# Nanobody substitutions at an interface with muconolactone Delta-isomerase

The target is muconolactone Delta-isomerase from Pseudomonadota.

Target sequence: MLFMVKIVVRLPGDWPKEKLEQINKSETARSMQFVKEGKLKRIFRIVGQRANFSIWEVNSPEELHATLTSLPLHPYMDVSVFPIMKHTTTEAWEAAHGAMPPFQ

Starting nanobody (VHH), numbered sequentially along the chain: QVQLVESGGALVQPGGSLRLSCAASGFTSSIFEMRWYRQAPGKEREWVAGILIIGSIISYEDSVEGRFTISRDDARNTVYLQMNSLKPEDTAVYYCAAQTLYGGKPSNTYWGQGTQVTVSS

All structures and changes in binding described here are computational predictions, and none has been checked by measurement.

## The CDR side chains facing the target

Q99F, in the binder's CDR3, is predicted to weaken binding greatly relative to the starting sequence, which serves as the first working design. Q99 only grazes target Y76, and with phenylalanine there the complex cannot be modelled reliably. So light a contact does not explain the loss, though a rigid, nonpolar ring may fit poorly where a flexible amide sits.

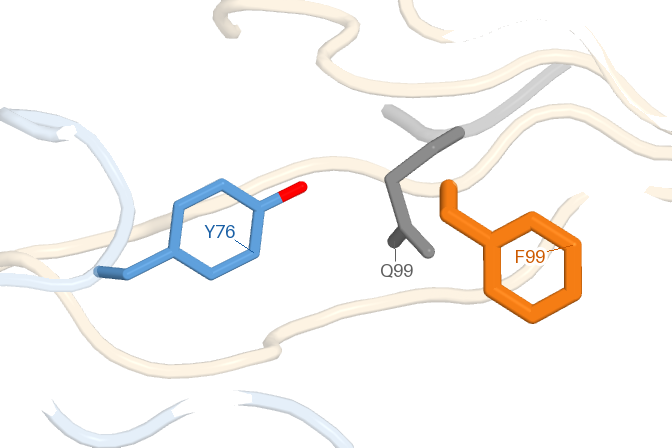
Q99F beside target Y76, with the old side chain in gray, the new one in orange and the target in blue. Each close-up shows one of several predicted models, with close polar atoms joined by dashes; a bond that most other predictions lack is treated as absent in the text.

With I57Y in CDR2, predicted affinity is much lower. Binder I57 rests against S26 in a target helix and P72 in a target loop, whereas the mutant has no dependable placement. The space between helix and loop may suit a compact aliphatic group better than a long phenol.

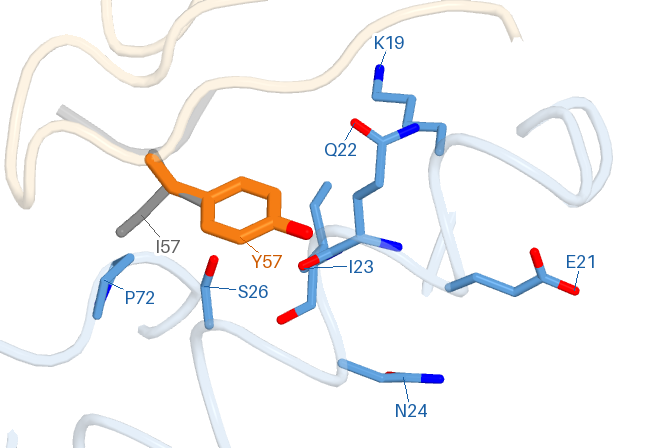
I57Y overlaid on the working design's pose, near target Q22, I23, S26 and P72.

The CDR1 substitution E33D is predicted to impair binding severely. Binder E33 forms a salt bridge with target K19, and the mutant yields no trustworthy model of the complex. Aspartate keeps the charge but is one methylene shorter, so the lost reach may be more than this version of the interface can absorb.

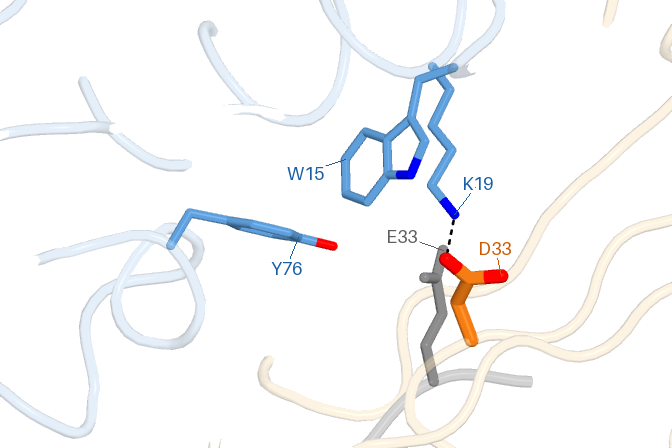
E33D with target W15, K19 and Y76.

Predicted affinity decreases sharply with P106Y in CDR3. The binder's proline lies against target P75 and Y76, but how the tyrosine mutant would dock is uncertain. Proline offers a small nonpolar ring and also restrains the backbone, and either property could matter here.

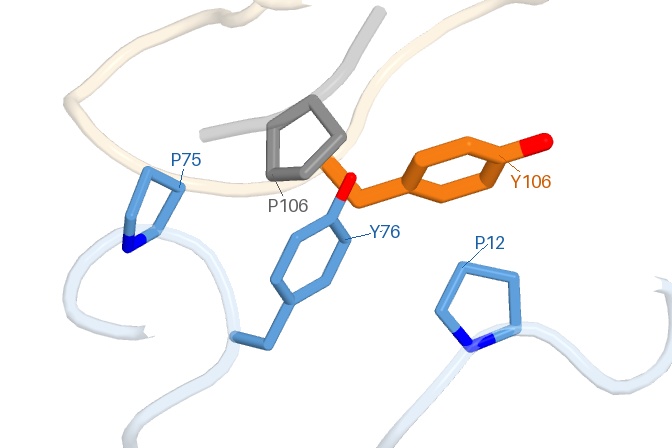
P106Y with target P12, P75 and Y76.

L52Y, in CDR2, is predicted to diminish binding substantially. Binder L52 makes a hydrophobic contact with I23 on the target helix, and no convincing bound arrangement emerges once it is replaced. Tyrosine is plausibly too bulky or too polar for this spot.

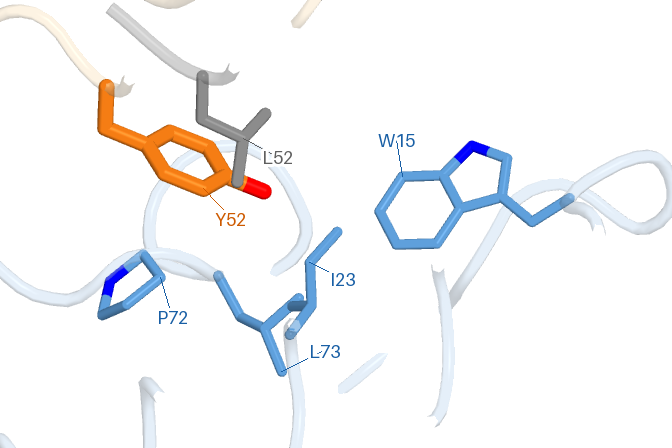
L52Y among target W15, I23, P72 and L73.

For the CDR3 mutant K105Y, predicted affinity is far lower, so the starting sequence remains the working design. Binder K105 hydrogen-bonds to the backbone of target M77 and forms a salt bridge with target D78. The mutant's contacts cannot be assigned with confidence, but a neutral, rigid ring is probably a poor substitute for a flexible chain ending in a charged donor.

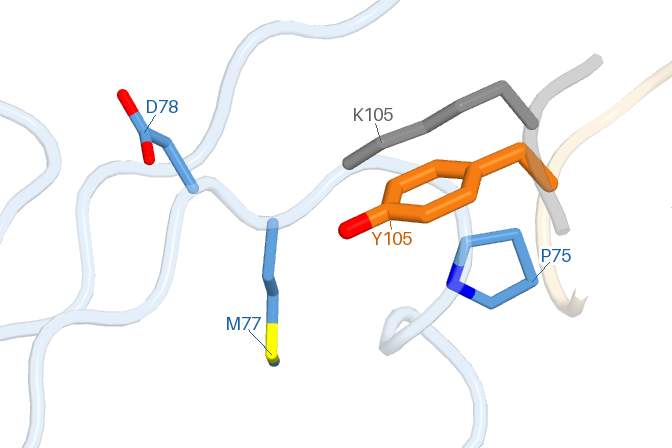
K105Y beside target P75, M77 and D78.

## Along the target helix

S59W, in CDR2, is predicted to strengthen binding and enters the working design. Binder S59 touches target K19 and Q22, and tryptophan keeps both contacts while extending to target P16. The broad indole probably helps by covering more of the start of the helix.

Other contacts shift too. Binder I57 now meets target Q22, and binder D62 gains a backbone hydrogen bond with target E18. The binder gives up the contact of F32 with target P72, the backbone hydrogen bond of Y60 with target Q22, and the salt bridge of K105 with target D78, which therefore appears dispensable.

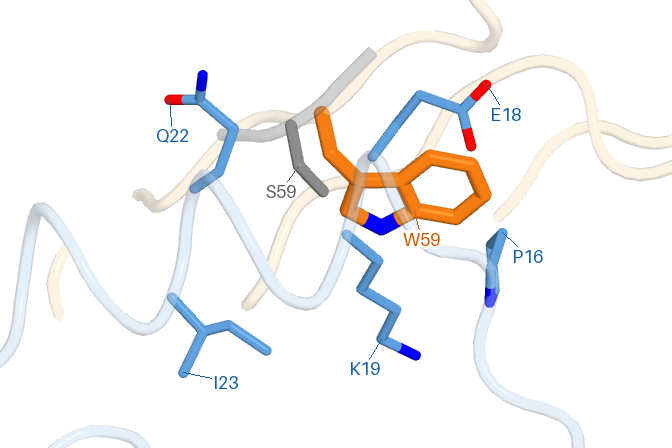
S59W with target P16, E18, K19, Q22 and I23.

On this background, I57K is predicted to weaken binding markedly. Binder I57 sits among target Q22, I23, S26 and P72, while the lysine mutant cannot be placed reliably. These neighbors offer no counter-charge to a partly buried amine. Together with I57Y, the result suggests a need for a compact hydrophobic side chain.

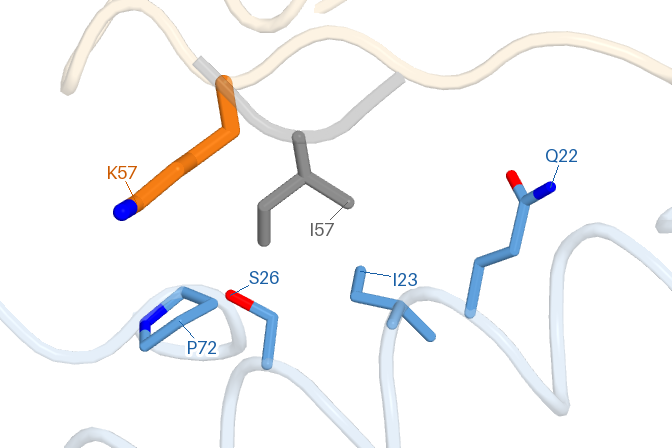
I57K among target Q22, I23, S26 and P72.

R35M, in CDR1, gives a large decrease in predicted affinity. Binder R35 lies close to target K19, so removing its positive charge might be expected to relieve repulsion. Methionine, however, makes no persistent target contact, and the backbone hydrogen bond between binder D62 and target E18 disappears. The contacts do not fully explain the drop; arginine may help position nearby binder residues.

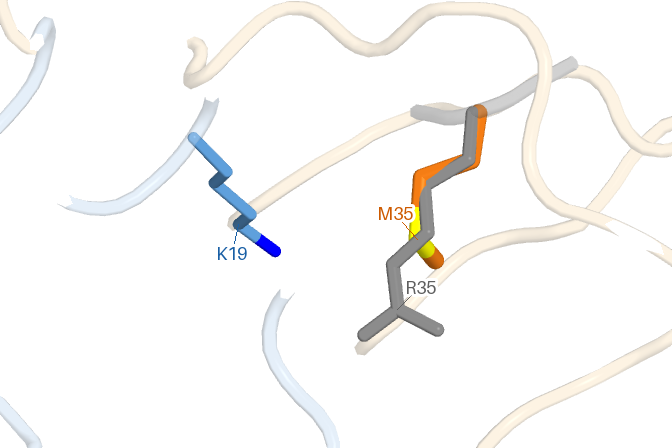
R35M near target K19.

## CDR1 and CDR2 around target P72 and K19

Predicted affinity increases with F32Y in CDR1, and the substitution is carried forward alongside S59W. Both rings lie against target P75 and Y76, but tyrosine adds a hydrogen bond to the backbone of target P72. The likely benefit is a polar anchor gained without sacrificing the aromatic packing.

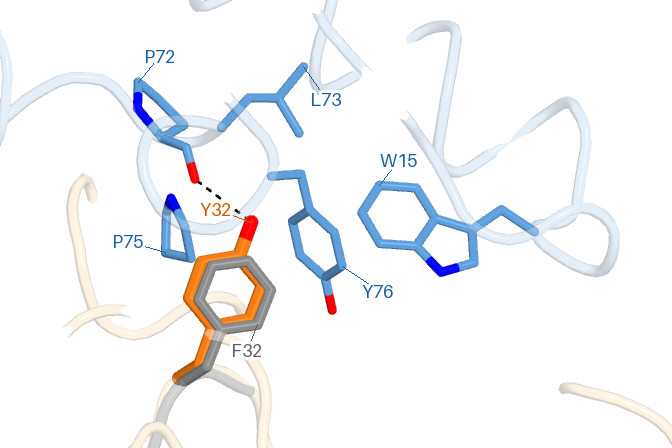
F32Y with target W15, P72, L73, P75 and Y76.

At the same position, Y32E is predicted to diminish binding greatly. It removes the ring that covers target P75 and Y76, along with the hydroxyl that bonds to target P72, and leaves the docking uncertain. A charged glutamate can neither supply that flat surface nor donate a hydrogen bond to a backbone carbonyl, which may account for the loss.

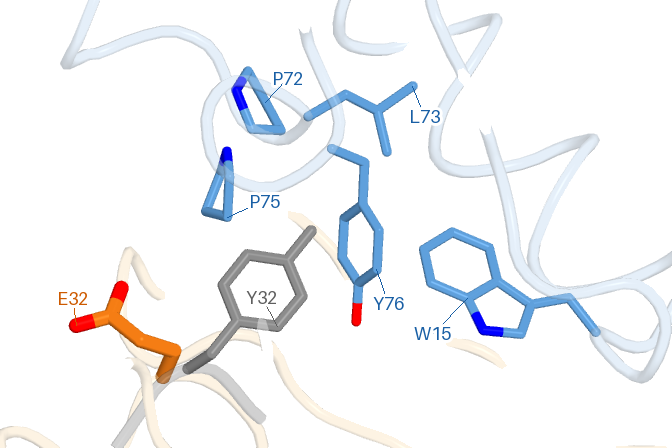
Y32E overlaid on the working design's pose, beside target P72, P75 and Y76.

The mutant E33T has a much lower predicted affinity than the working design. Threonine cannot reproduce the salt bridge from binder E33 to target K19, and no reliable complex is obtained. A short, neutral side chain may also leave target K19 facing binder R35 without a compensating negative charge.

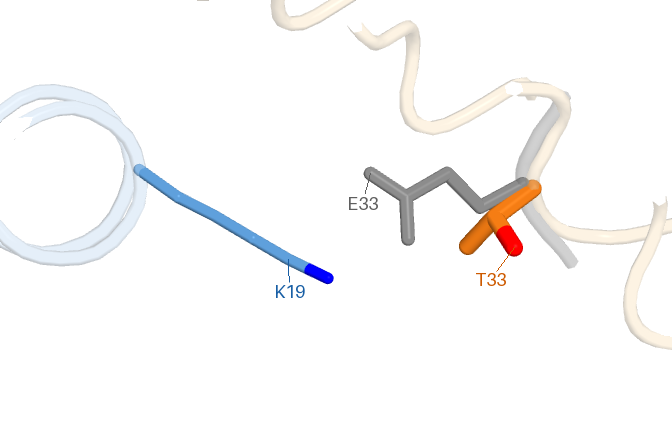
E33T overlaid on the working design's pose, with target K19.

W59Y leaves predicted affinity about the same, and W59 stays. Of the tryptophan's contacts with target P16, K19 and Q22, tyrosine retains only K19. Binder D62 also loses a salt bridge with target K17 and its backbone hydrogen bond with target E18. In exchange, binder W47, I54 and I57 pick up target E18, P72 and I23, respectively, and binder E61 is no longer near the like-charged target E18. These changes seem to cancel.

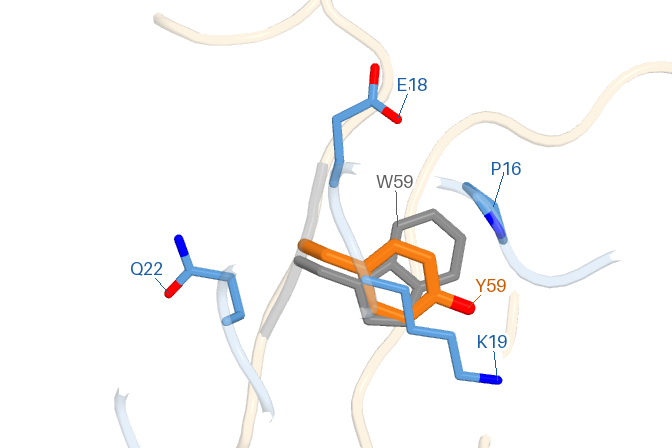
W59Y with target P16, E18, K19 and Q22.

E33D, now made on the F32Y+S59W background, has little effect on predicted affinity and is not adopted. Aspartate preserves the salt bridge with target K19. Binder W59 loses target P16 and Q22, while binder Y32, W47 and I57 gain target W15, E18 and I23, respectively, and binder E61 parts from target E18. The contrast with the earlier E33D mutant suggests that a better-anchored interface can adjust to a shorter acid.

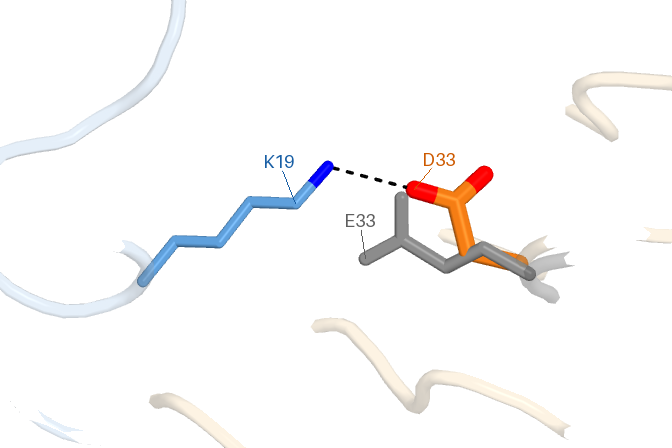
E33D beside target K19.

## CDR3 and CDR2 around target P75 and I23

L101F, in CDR3, is predicted to impair binding heavily. Binder L101 leans on target P75, whereas the mutant has no well-defined position on the target. Both side chains are hydrophobic, so the size and flat shape of the ring are the likelier problem.

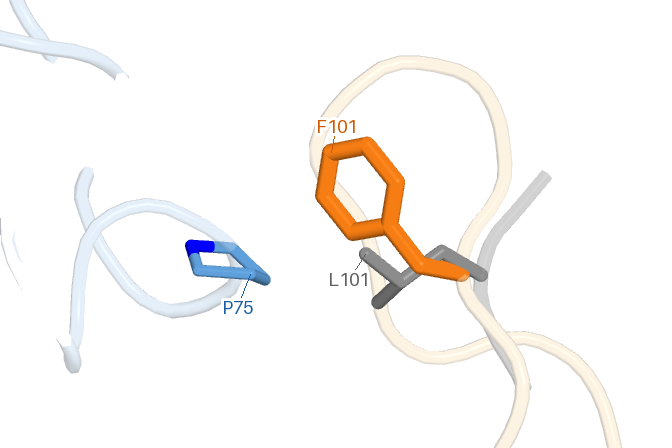
L101F overlaid on the working design's pose, next to target P75.

With I54Y in CDR2, predicted affinity is essentially unchanged, and the working design keeps isoleucine. At this stage binder I54 only brushes target S70. Tyrosine settles against target P72 and P75, and binder I57 gains a contact with target I23. The position appears to have room for a ring, although the added packing brings no clear predicted benefit.

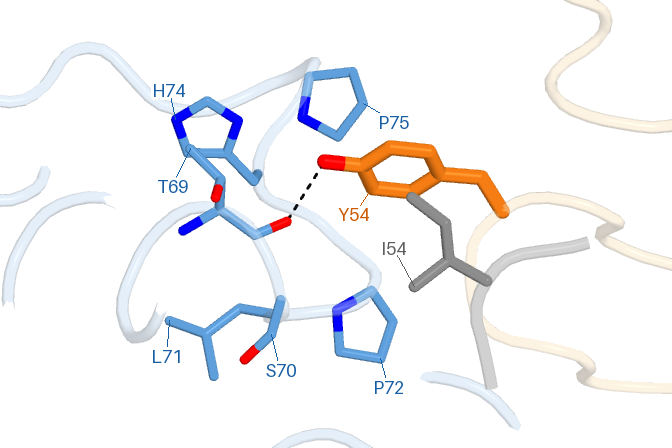
I54Y near target T69, S70, P72 and P75.

Predicted affinity decreases steeply for the CDR3 mutant P106R. Arginine touches target Y76 and hydrogen-bonds to it, but lacks the proline's contact with target P75. Elsewhere, binder W59 loses target P16, and binder D62 loses its salt bridge with target K17. As with P106Y, the loss of proline's shape or rigidity is a plausible cause, and a new hydrogen bond does not make up for it.

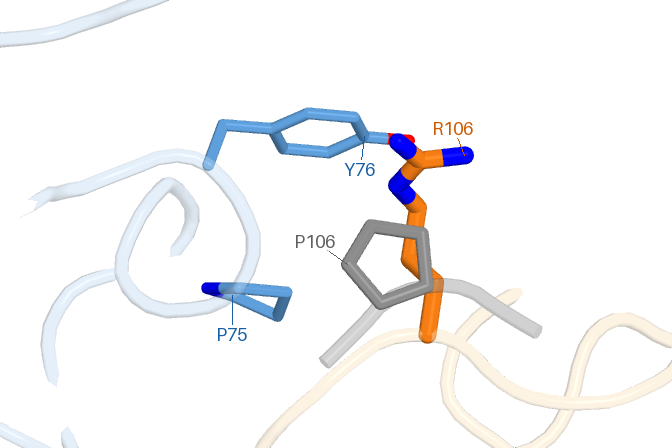
P106R with target P75 and Y76.

L52I, in CDR2, is predicted to improve binding and joins the working design. Isoleucine contacts target I23 just as leucine does. The differences appear at its neighbors, with binder I54 gaining target P72 and binder I57 gaining target I23. Branching closer to the backbone may seat CDR2 more snugly without the bulk of L52Y, though the same gains accompany W59Y and may not be the whole explanation.

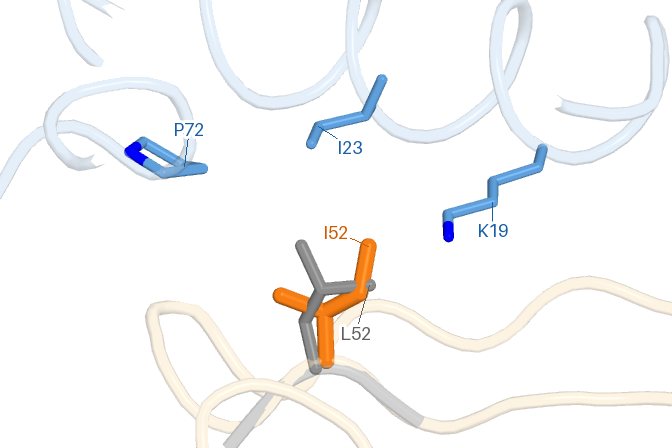
L52I with target K19, I23 and P72.

## The interface as a whole

The best design of the series is F32Y+L52I+S59W. Its predicted affinity is much higher than that of the starting nanobody, and its interface is modelled with confidence.

Final sequence: QVQLVESGGALVQPGGSLRLSCAASGFTSSIYEMRWYRQAPGKEREWVAGIIIIGSIIWYEDSVEGRFTISRDDARNTVYLQMNSLKPEDTAVYYCAAQTLYGGKPSNTYWGQGTQVTVSS

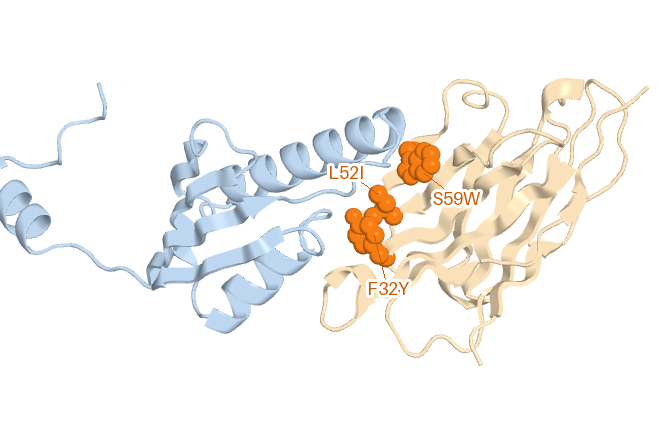
The whole final complex, with the target in pale blue, the binder in pale orange and the side chains of F32Y+L52I+S59W as orange spheres.

The predictions favor a binder that covers both the target helix around K19 to S26 and the target loop containing P72, P75 and Y76. On the loop side, they favor tyrosine at binder position 32 for its ring and hydrogen bond, leucine at 101 and proline at 106 for close nonpolar packing, and lysine at 105 to reach the backbone of target M77.

On the helix side, they favor isoleucine at binder positions 52 and 57, an aromatic residue at 59 (tryptophan or tyrosine), and an acid at 33 to pair with target K19. Glutamate is the safer acid, since aspartate is tolerated with F32Y+S59W but not in the starting sequence. Binder position 54 accepts either isoleucine or tyrosine.

The substitutions to avoid in the binder, according to the predictions, are aromatic rings at 52, 57, 99, 101, 105 and 106, added charge at 32, 57 and 106, and removal of the acid at 33. Binder R35 and Q99 are also best retained, even though their modelled target contacts give little sign of their importance.